# Shaping an antibody against a VapC toxin

The target is a VapC family toxin from a type II toxin-antitoxin system of Hymenobacter sp. The site is a largely hydrophobic patch of helices, bordered by strands, loops and charged side chains.

Target sequence: MSGRFLLDTNIIIAFLGREPAVLAHLTQAEYFAISCITAGELRYGAHNSGRVEANPHRIDELLRDAIVLGYDEQTSDLYARCKINLKRKGRPINENDLWIAATAMQHGLTLVSRDNDFAATDNLSLVRW

The binder is an antibody Fv. Its residues are marked HC (heavy chain) or LC (light chain) and numbered sequentially along each chain; unmarked residues belong to the target.

Starting design: VH: QVQLQQPGAELVKPGASVRLSCKASGYTFTDYFIYWVRQRPGQGLQSIGGILPYDGKTNFNERFKTKATLTVDKSSSIAYLQLNSLTSEDSAVYYCTRLQITLSSIWFDYWGQGTLVTVSA VL: DIQMTQTTSSLSASLGDRVTISCRASQDIYNNLNWYQQKPDGTVKLLIYYTSNLHSGVSSRFSGSGSGTDYSLTIKNLEQEDIATYFCQQGYSSPRTFGGGTKLEIK

Folding the sequences together gives this model.
Amino acid sequence: MSGRFLLDTNIIIAFLGREPAVLAHLTQAEYFAISCITAGELRYGAHNSGRVEANPHRIDELLRDAIVLGYDEQTSDLYARCKINLKRKGRPINENDLWIAATAMQHGLTLVSRDNDFAATDNLSLVRW
Amino acid sequence: QVQLQQPGAELVKPGASVRLSCKASGYTFTDYFIYWVRQRPGQGLQSIGGILPYDGKTNFNERFKTKATLTVDKSSSIAYLQLNSLTSEDSAVYYCTRLQITLSSIWFDYWGQGTLVTVSA
Amino acid sequence: DIQMTQTTSSLSASLGDRVTISCRASQDIYNNLNWYQQKPDGTVKLLIYYTSNLHSGVSSRFSGSGSGTDYSLTIKNLEQEDIATYFCQQGYSSPRTFGGGTKLEIK
């Protein structure tokens, strides 16, 4: 049974580098998307690279056809619940990661990330590729 | 120039096995899934499954899981489809094709010429 | 599995005509629809990917459109070389399934 995934920035970078495990997982997936936060991180990274004009153009092409999920009132509620829960555990994560986690929970998606910081997040479906 | 080369025909007897080859050239063989697609006489196209040559990972259509085996030879850039326990229902043209994937879609961008498998008593 | 339906199995047209081949998915496939041409000799080539993008080297006489469950391939100014069977295919969900094909003949 194929999964429904929200892809974190590190997974998109691995995809651009054509990592075999990531390619295989994406080929099997039923659905995958990124958050608008991840889109922002990719665009920032492209501008911050040594080949800015080539990298930003490549990121624009990548994102043109991608499913990019924004956020709304429900996302903000999930963000707040996630943030307070992690604060109580003494395991805060950065703001970008909070919004990414909230996006995944809102849409019932499994977050795919190599970032260990997500592990403390309750009610988050999480896998590592 | 991407090319996928397949032999034209195979004649086999019921109950036997056959191994079909697909020689790839013009690209980095290990970076792309090779898929196999079957077309029975007068019928449409049906995906069998694919293999990623880098590590041999496969993605099978469930109905072919016991009928078919996918392998590769990385050094020669050849993908193989083995069909077991052949019956007349396995008589078909078998294509290899290369899978392309983006963040939004998957398609088959280059195709072999197809191998006609005839299973005849 | 997502079923792809091409209700017209065979179509006749004249040189210079414009034809439209239809394809319907059993559920929304979010524009993940591809078109392939199979010549009479069995050669298969990609024409269009993701609803409307022409594959490299494909004539601009071909175009694709659609959304949701309903998609179409349009061929304008028919030429003799367009004699073929045309297949749609969804790229959304595994297994990526094909339509039954529409055979185009020139009278």

All structures and outcomes here are computed predictions, plausible but never checked by measurement. Each step is compared with the reference, the best design up to that point.

## 1. Does HC Tyr35Leu + LC Tyr50Gly bring about stronger predicted binding?

No, predicted binding weakens. In the reference, HC Tyr35 rests against Thr27 and LC Tyr50 against Asp65. Removing both rings may leave gaps, but the variant cannot be placed reliably, and either mutation could be responsible.

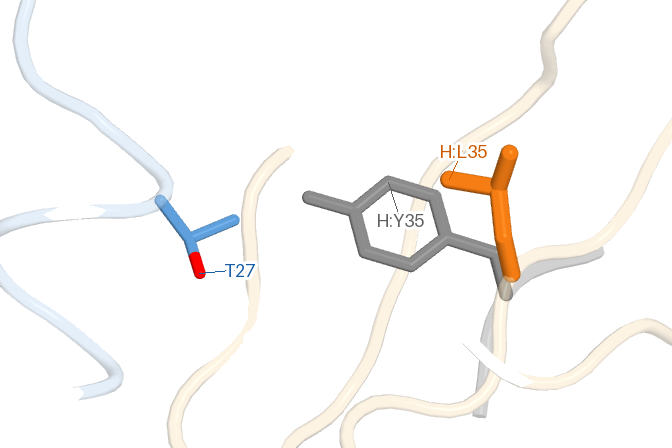
HC Tyr35Leu beside Thr27, with the old side chain gray, the new one orange and target residues blue. These views use one predicted model apiece and draw its polar contacts as dashes; the text counts only contacts that most of the models share.

## 2. Can HC Asn59Gln + HC Thr102Ser be regarded as beneficial for engaging the target?

No, the pair is predicted to be inconsequential. The longer HC Gln59 keeps the contact with Gln28 and also reaches Thr27. HC Ser102, like the threonine, only grazes the target, while HC Ser104 stops packing against Asp65. These small shifts may cancel, and the reference stays.

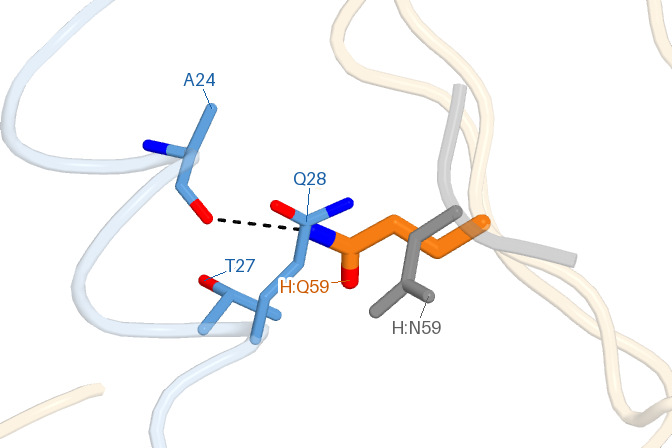
HC Asn59Gln with Ala24, Thr27 and Gln28.

## 3. If HC Tyr35Ser + HC Thr58Asn were the only difference, would modelled binding remain the same?

No, it would be expected to decrease. HC Thr58 hardly meets Gln28, whereas HC Tyr35 lies against Thr27. Both smaller replacements for this tyrosine accompany a loss, so its ring may matter here, although neither is isolated and the new pose is uncertain.

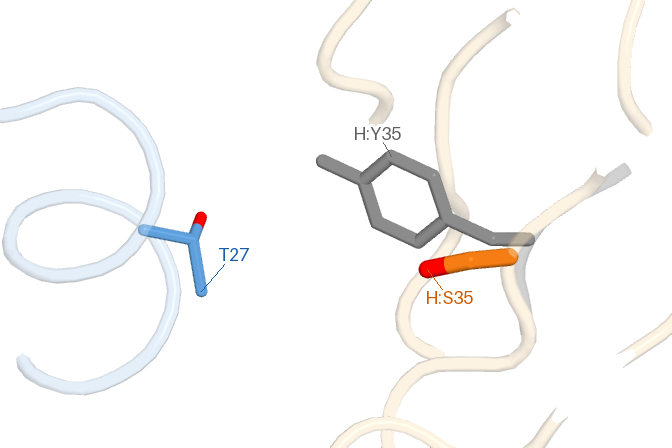
HC Tyr35Ser beside Thr27.

## 4. Is the binder predicted to be worse after HC Phe33Lys + LC Tyr50Trp?

Yes, it is predicted to bind worse. HC Phe33 covers Leu23 and Ala24, a nonpolar surface that offers lysine's charge no partner. Tryptophan adds bulk where LC Tyr50 meets Asp65. With no trustworthy pose, both remain possible causes.

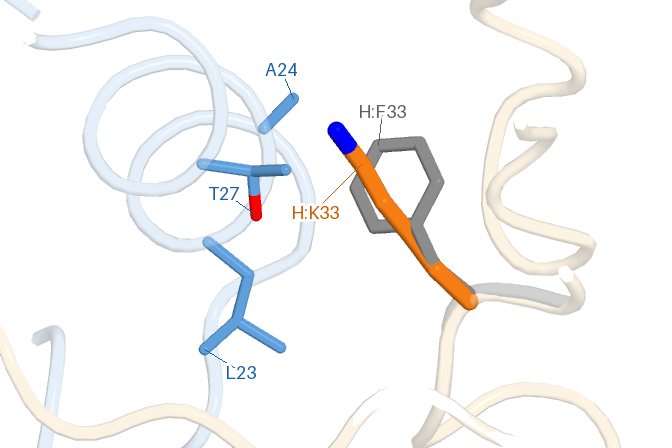
HC Phe33Lys, laid onto the earlier design's pose, with Leu23, Ala24 and Thr27.

## 5. Is HC Tyr32Leu + HC Ser104Thr positive, negative or null for predicted affinity?

Negative, most likely. HC Tyr32 lies against Arg18, and HC Ser104 hydrogen-bonds to the Asp65 backbone. Leucine gives up the aromatic face, and threonine's extra methyl could crowd the bond, but the model settles on no clear arrangement.

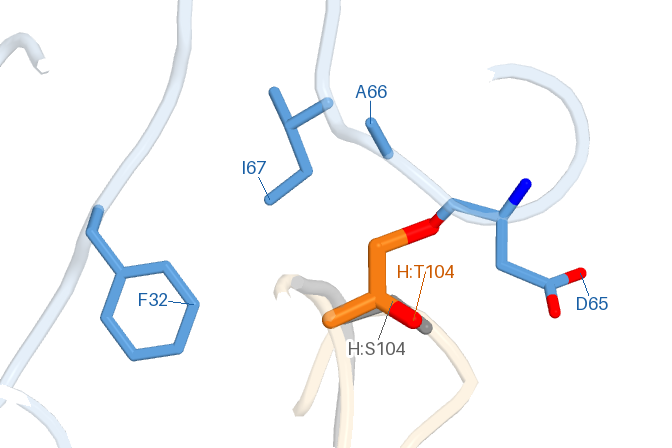
HC Ser104Thr with Phe32, Asp65, Ala66 and Ile67.

## 6. Does HC Phe33Glu + LC Arg96Thr strengthen predicted binding?

No, predicted binding weakens sharply, and the placement becomes doubtful. Glutamate brings charge to the position facing Leu23 and Ala24. Threonine is probably too short to replace the hydrogen bonds from LC Arg96 to the backbone of Thr27 and Ala29.

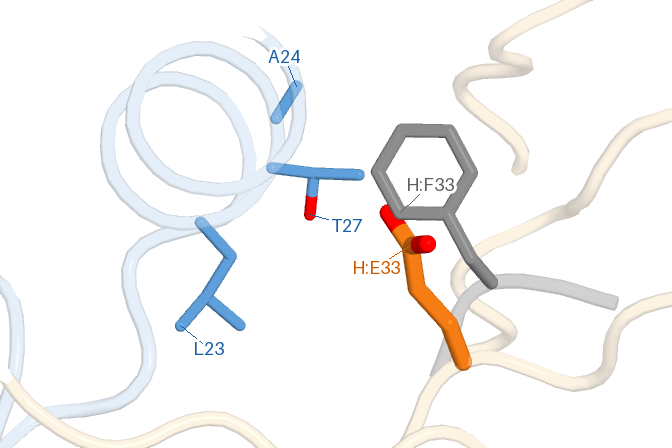
HC Phe33Glu with Leu23, Ala24 and Thr27.

## 7. Can HC Asp31Val + HC Tyr32Trp be considered helpful for engagement?

No, it is predicted to be detrimental. Both original residues meet Arg18, HC Asp31 through a backbone hydrogen bond and HC Tyr32 through packing. Valine removes a negative charge near that arginine and tryptophan enlarges the ring. Either might hurt, but the pose is too uncertain to tell.

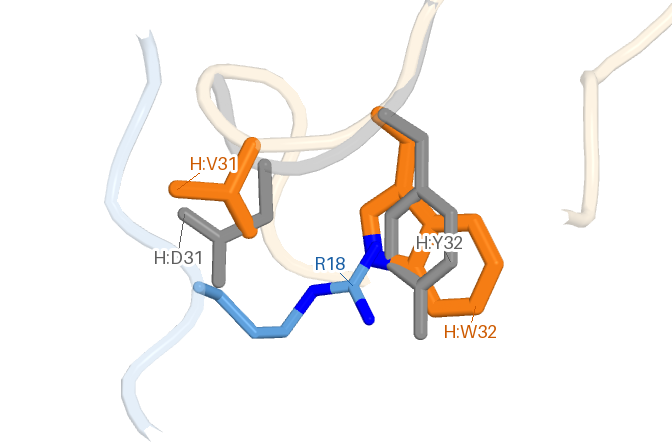
HC Asp31Val + HC Tyr32Trp, laid onto the earlier design's pose, beside Arg18.

## 8. If LC Arg96Met were the only difference, would modelled binding remain the same?

No, it would be expected to fall steeply. Methionine is long and flexible but cannot donate arginine's hydrogen bonds to the backbone of Thr27 and Ala29, and no dependable pose emerges. This single mutation, consistent with step 6, suggests that the position needs arginine's polar tip.

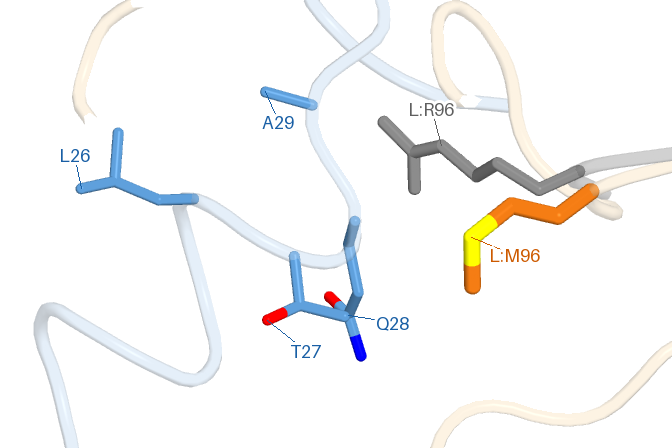
LC Arg96Met, laid onto the earlier design's pose, with Leu26, Thr27, Gln28 and Ala29.

## 9. Is the binder predicted to be worse after HC Leu103Pro + LC Tyr92Phe?

Yes, predicted binding is worse. HC Leu103 sits in a hydrophobic pocket of Ile12, Phe15, Leu62 and Ala66. Proline reaches less far and constrains the loop, while phenylalanine removes the hydroxyl from LC Tyr92, which touches Tyr31. Pocket filling plausibly suffers, though the variant's position is unresolved.

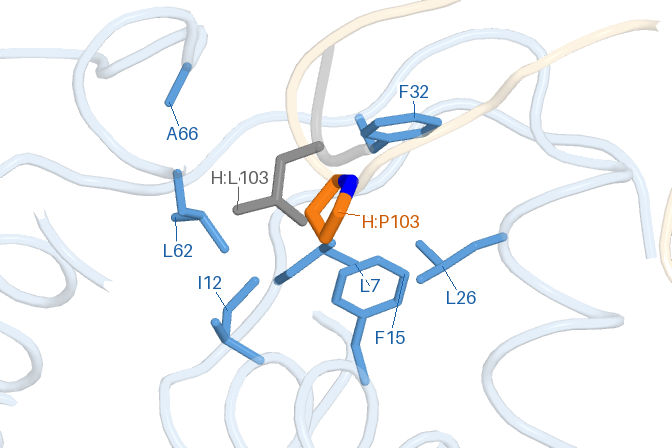
HC Leu103Pro with Ile12, Phe15, Leu62, Ala66 and neighboring target residues.

## 10. Is HC Ile106Leu + LC Asn53Arg positive, negative or null for predicted affinity?

Positive, most likely, and this becomes the reference. LC Asn53 has no lasting contact, but arginine forms a salt bridge with Asp65, lies along Arg64 and hydrogen-bonds to its backbone. HC Leu106 keeps the contact with Thr27.

Elsewhere, HC Asn59 gains a hydrogen bond to Thr27 and HC Ile101 reaches Leu23 and Thr27, while HC Tyr35 and HC Ser104 lose packing against Thr27 and Asp65, respectively. The charge pairing is an appealing explanation, but the mutations are not separated.

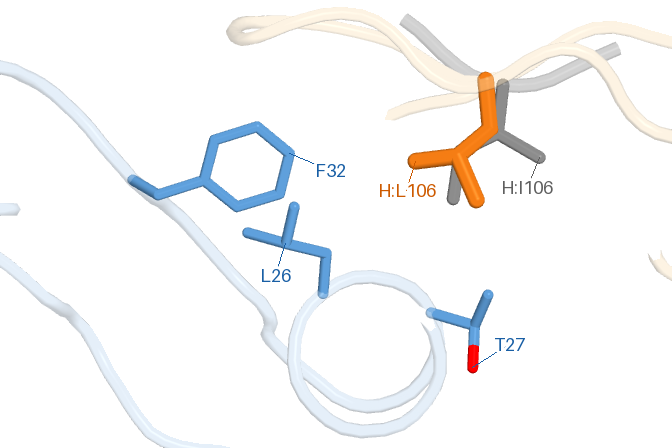
HC Ile106Leu with Leu26, Thr27 and Phe32.

## 11. Does HC Tyr54Ala bring about stronger predicted binding?

Yes, stronger binding is predicted, and the mutation is carried forward. Alanine still touches Pro20. HC Leu52 now reaches Leu23 and HC Ser104 adds a backbone-to-backbone hydrogen bond with Asp65, although LC Tyr30 leaves Tyr31. Removing the ring may let the loops seat better.

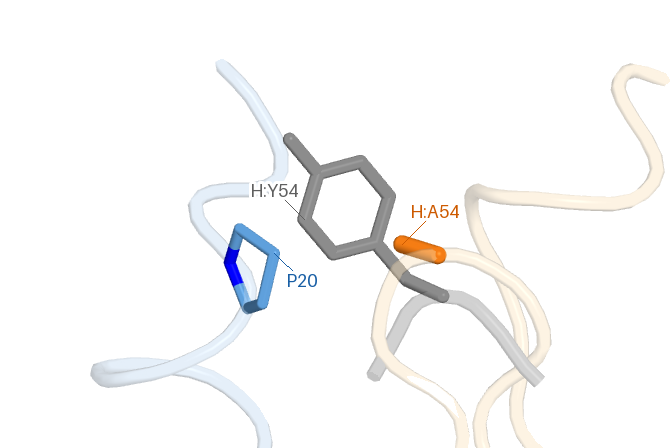
HC Tyr54Ala beside Pro20.

## 12. Can HC Ile101Leu be regarded as beneficial for engagement?

No, it is predicted to be detrimental. Leucine keeps Phe15, Leu23 and Leu26 but loses Thr27, which HC Leu99 now touches. The two side chains are isomers, so isoleucine's branch near the backbone probably fits this surface better.

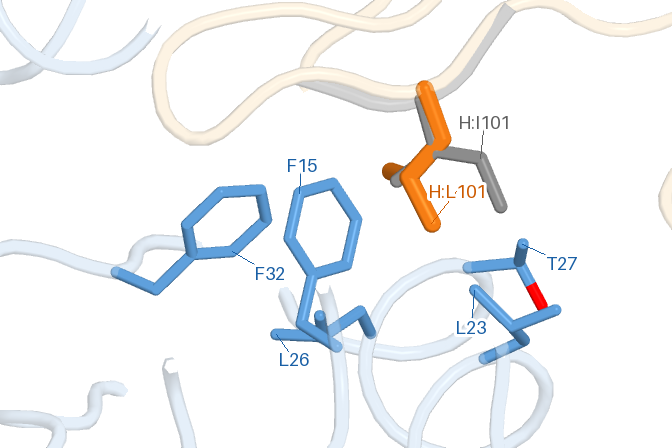
HC Ile101Leu with Phe15, Leu23, Leu26, Thr27 and Phe32.

## 13. If HC Phe33Trp + HC Ser104Asn were the only difference, would modelled binding remain the same?

No, a large decrease is expected. Tryptophan meets Ala24 and Thr27 as phenylalanine does. HC Asn104 packs against Asp65, Ala66 and Ile67 and still bonds to the Asp65 backbone, but the backbone-to-backbone bond disappears.

LC Tyr50 picks up Asp65, yet HC Leu106 leaves Phe32, and hydrogen bonds break between HC Asn59 and Thr27 and between LC Arg53 and Arg64. The added bulk may unsettle the surrounding fit.

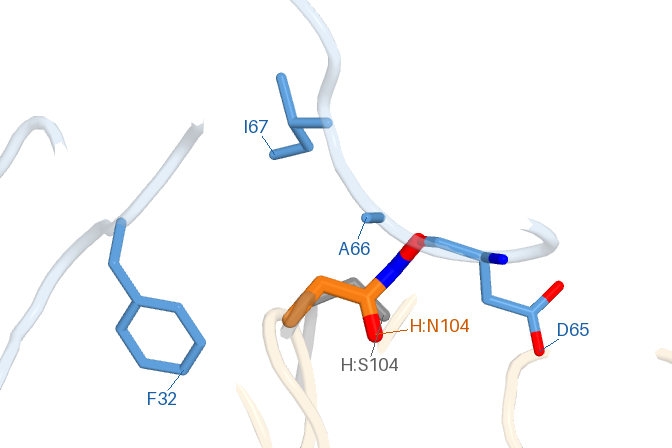
HC Ser104Asn with Phe32, Asp65, Ala66 and Ile67.

## 14. Is the binder predicted to be worse after HC Phe33Trp + HC Leu103Ile?

Yes, it is predicted to bind far worse. Tryptophan adds a hydrogen bond to Thr27, HC Ile103 extends its pocket contacts to Leu7 and Ile34, and HC Ser104 reaches Ile67. However, HC Asn59 loses its bond to Thr27, HC Ile101 leaves Leu23, and HC Ser104 loses its backbone-to-backbone bond with Asp65.

These exchanges do not clearly explain so large a drop. Tryptophan, shared with step 13, is a suspect but is never tested alone.

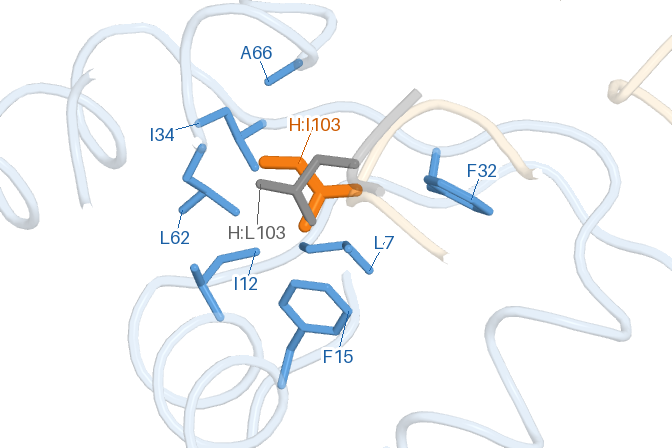
HC Leu103Ile with Leu7, Ile12, Phe15, Phe32, Ile34, Leu62 and Ala66.

## 15. Is HC Tyr32Glu + HC Phe33Val positive, negative or null for predicted affinity?

Strongly negative, most likely. Glutamate could in principle pair with Arg18, but the variant gives up both the ring against that arginine and the ring against Ala24 and Thr27. Valine may be too small to cover the helix, though no convincing pose is available to confirm it.

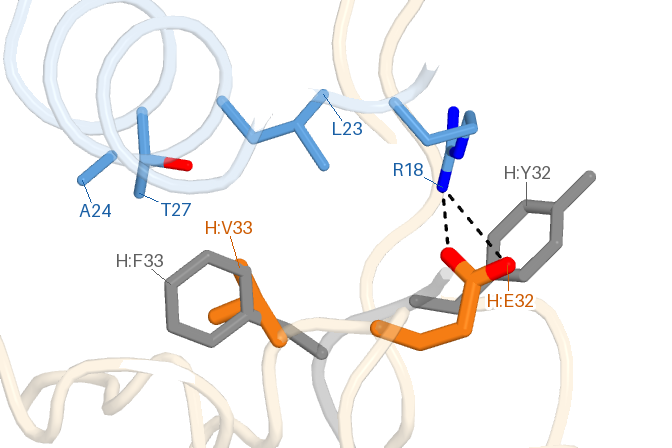
HC Tyr32Glu + HC Phe33Val with Arg18, Leu23, Ala24 and Thr27.

## 16. Does HC Lys57Val + LC Tyr30Glu strengthen predicted binding?

Yes, much stronger binding is predicted, making this the reference. LC Tyr30 has no persistent contact, whereas glutamate forms a salt bridge with Arg4. HC Val57, like the lysine, only brushes Ala24.

HC Ser104 gains Ile67 but loses its backbone-to-backbone bond with Asp65, while HC Ala54 leaves Pro20 and HC Ile101 leaves Thr27. The salt bridge plausibly outweighs these losses, although removing lysine's charge could also contribute.

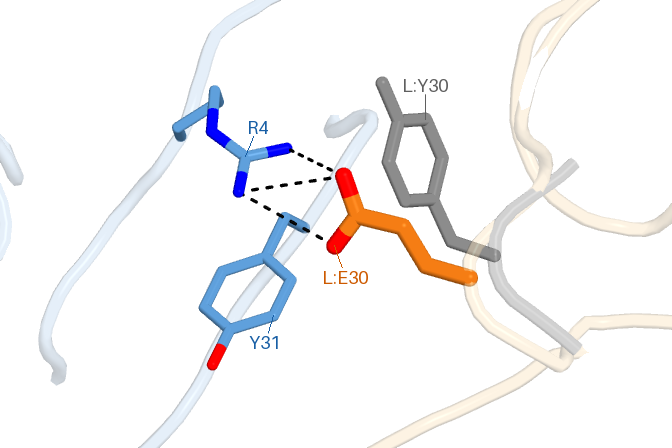
LC Tyr30Glu with Arg4 and Tyr31.

## 17. Can HC Asp55Asn + HC Trp107Met be considered helpful for engagement?

Yes, it is predicted to be beneficial, and both mutations are kept. HC Asn55 retains the contact with Pro20, whose nonpolar ring may prefer an uncharged neighbor. HC Met107 gives up tryptophan's glancing contact with Asp65. LC Tyr50 now packs against Ile67 and LC Arg53 against Asp65, while HC Ser104 leaves Ala66. The contacts single out neither mutation.

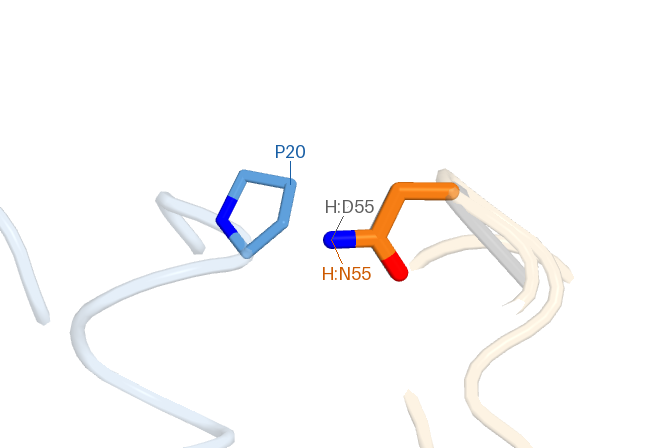
HC Asp55Asn beside Pro20.

## Which design comes out best?

The design from step 17 does, with a confidently modelled interface and far stronger predicted binding than the start. It carries HC Tyr54Ala + HC Asp55Asn + HC Lys57Val + HC Ile106Leu + HC Trp107Met + LC Tyr30Glu + LC Asn53Arg.

Final design: VH: QVQLQQPGAELVKPGASVRLSCKASGYTFTDYFIYWVRQRPGQGLQSIGGILPANGVTNFNERFKTKATLTVDKSSSIAYLQLNSLTSEDSAVYYCTRLQITLSSLMFDYWGQGTLVTVSA VL: DIQMTQTTSSLSASLGDRVTISCRASQDIENNLNWYQQKPDGTVKLLIYYTSRLHSGVSSRFSGSGSGTDYSLTIKNLEQEDIATYFCQQGYSSPRTFGGGTKLEIK

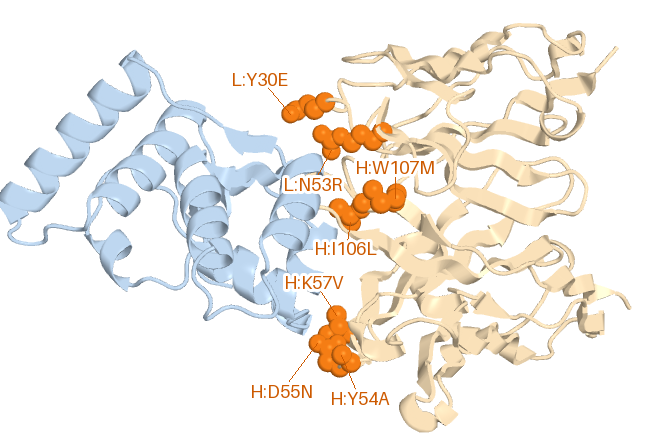
The whole final complex, with the target pale blue, the binder pale orange and side chains that differ from the start as orange spheres.

## What does this target want from a binder?

The predictions favor a closely fitted hydrophobic center: HC Leu103 in the pocket of Ile12, Phe15, Leu62 and Ala66, HC Ile101 against Phe15, Leu23 and Leu26, and HC Phe33 over Leu23, Ala24 and Thr27. Beside Pro20, they prefer a small residue at HC 54 and possibly a neutral one at HC 55.

Around that center, they favor hydrogen bonds to the target backbone, from LC Arg96 to Thr27 and Ala29 and from the compact HC Ser104 to Asp65. Complementary charges at the rim, LC Arg53 at Asp65 and LC Glu30 at Arg4, each arrive in an improved pair.

The clearest changes to avoid, each tested alone, are removing LC Arg96's polar tip and swapping HC Ile101 for leucine. On the evidence of paired mutations, the predictions also discourage charged, smaller or larger residues at HC 33, replacing the tyrosines at HC 32, HC 35 or LC 50, reshaping HC Leu103 and enlarging HC Ser104.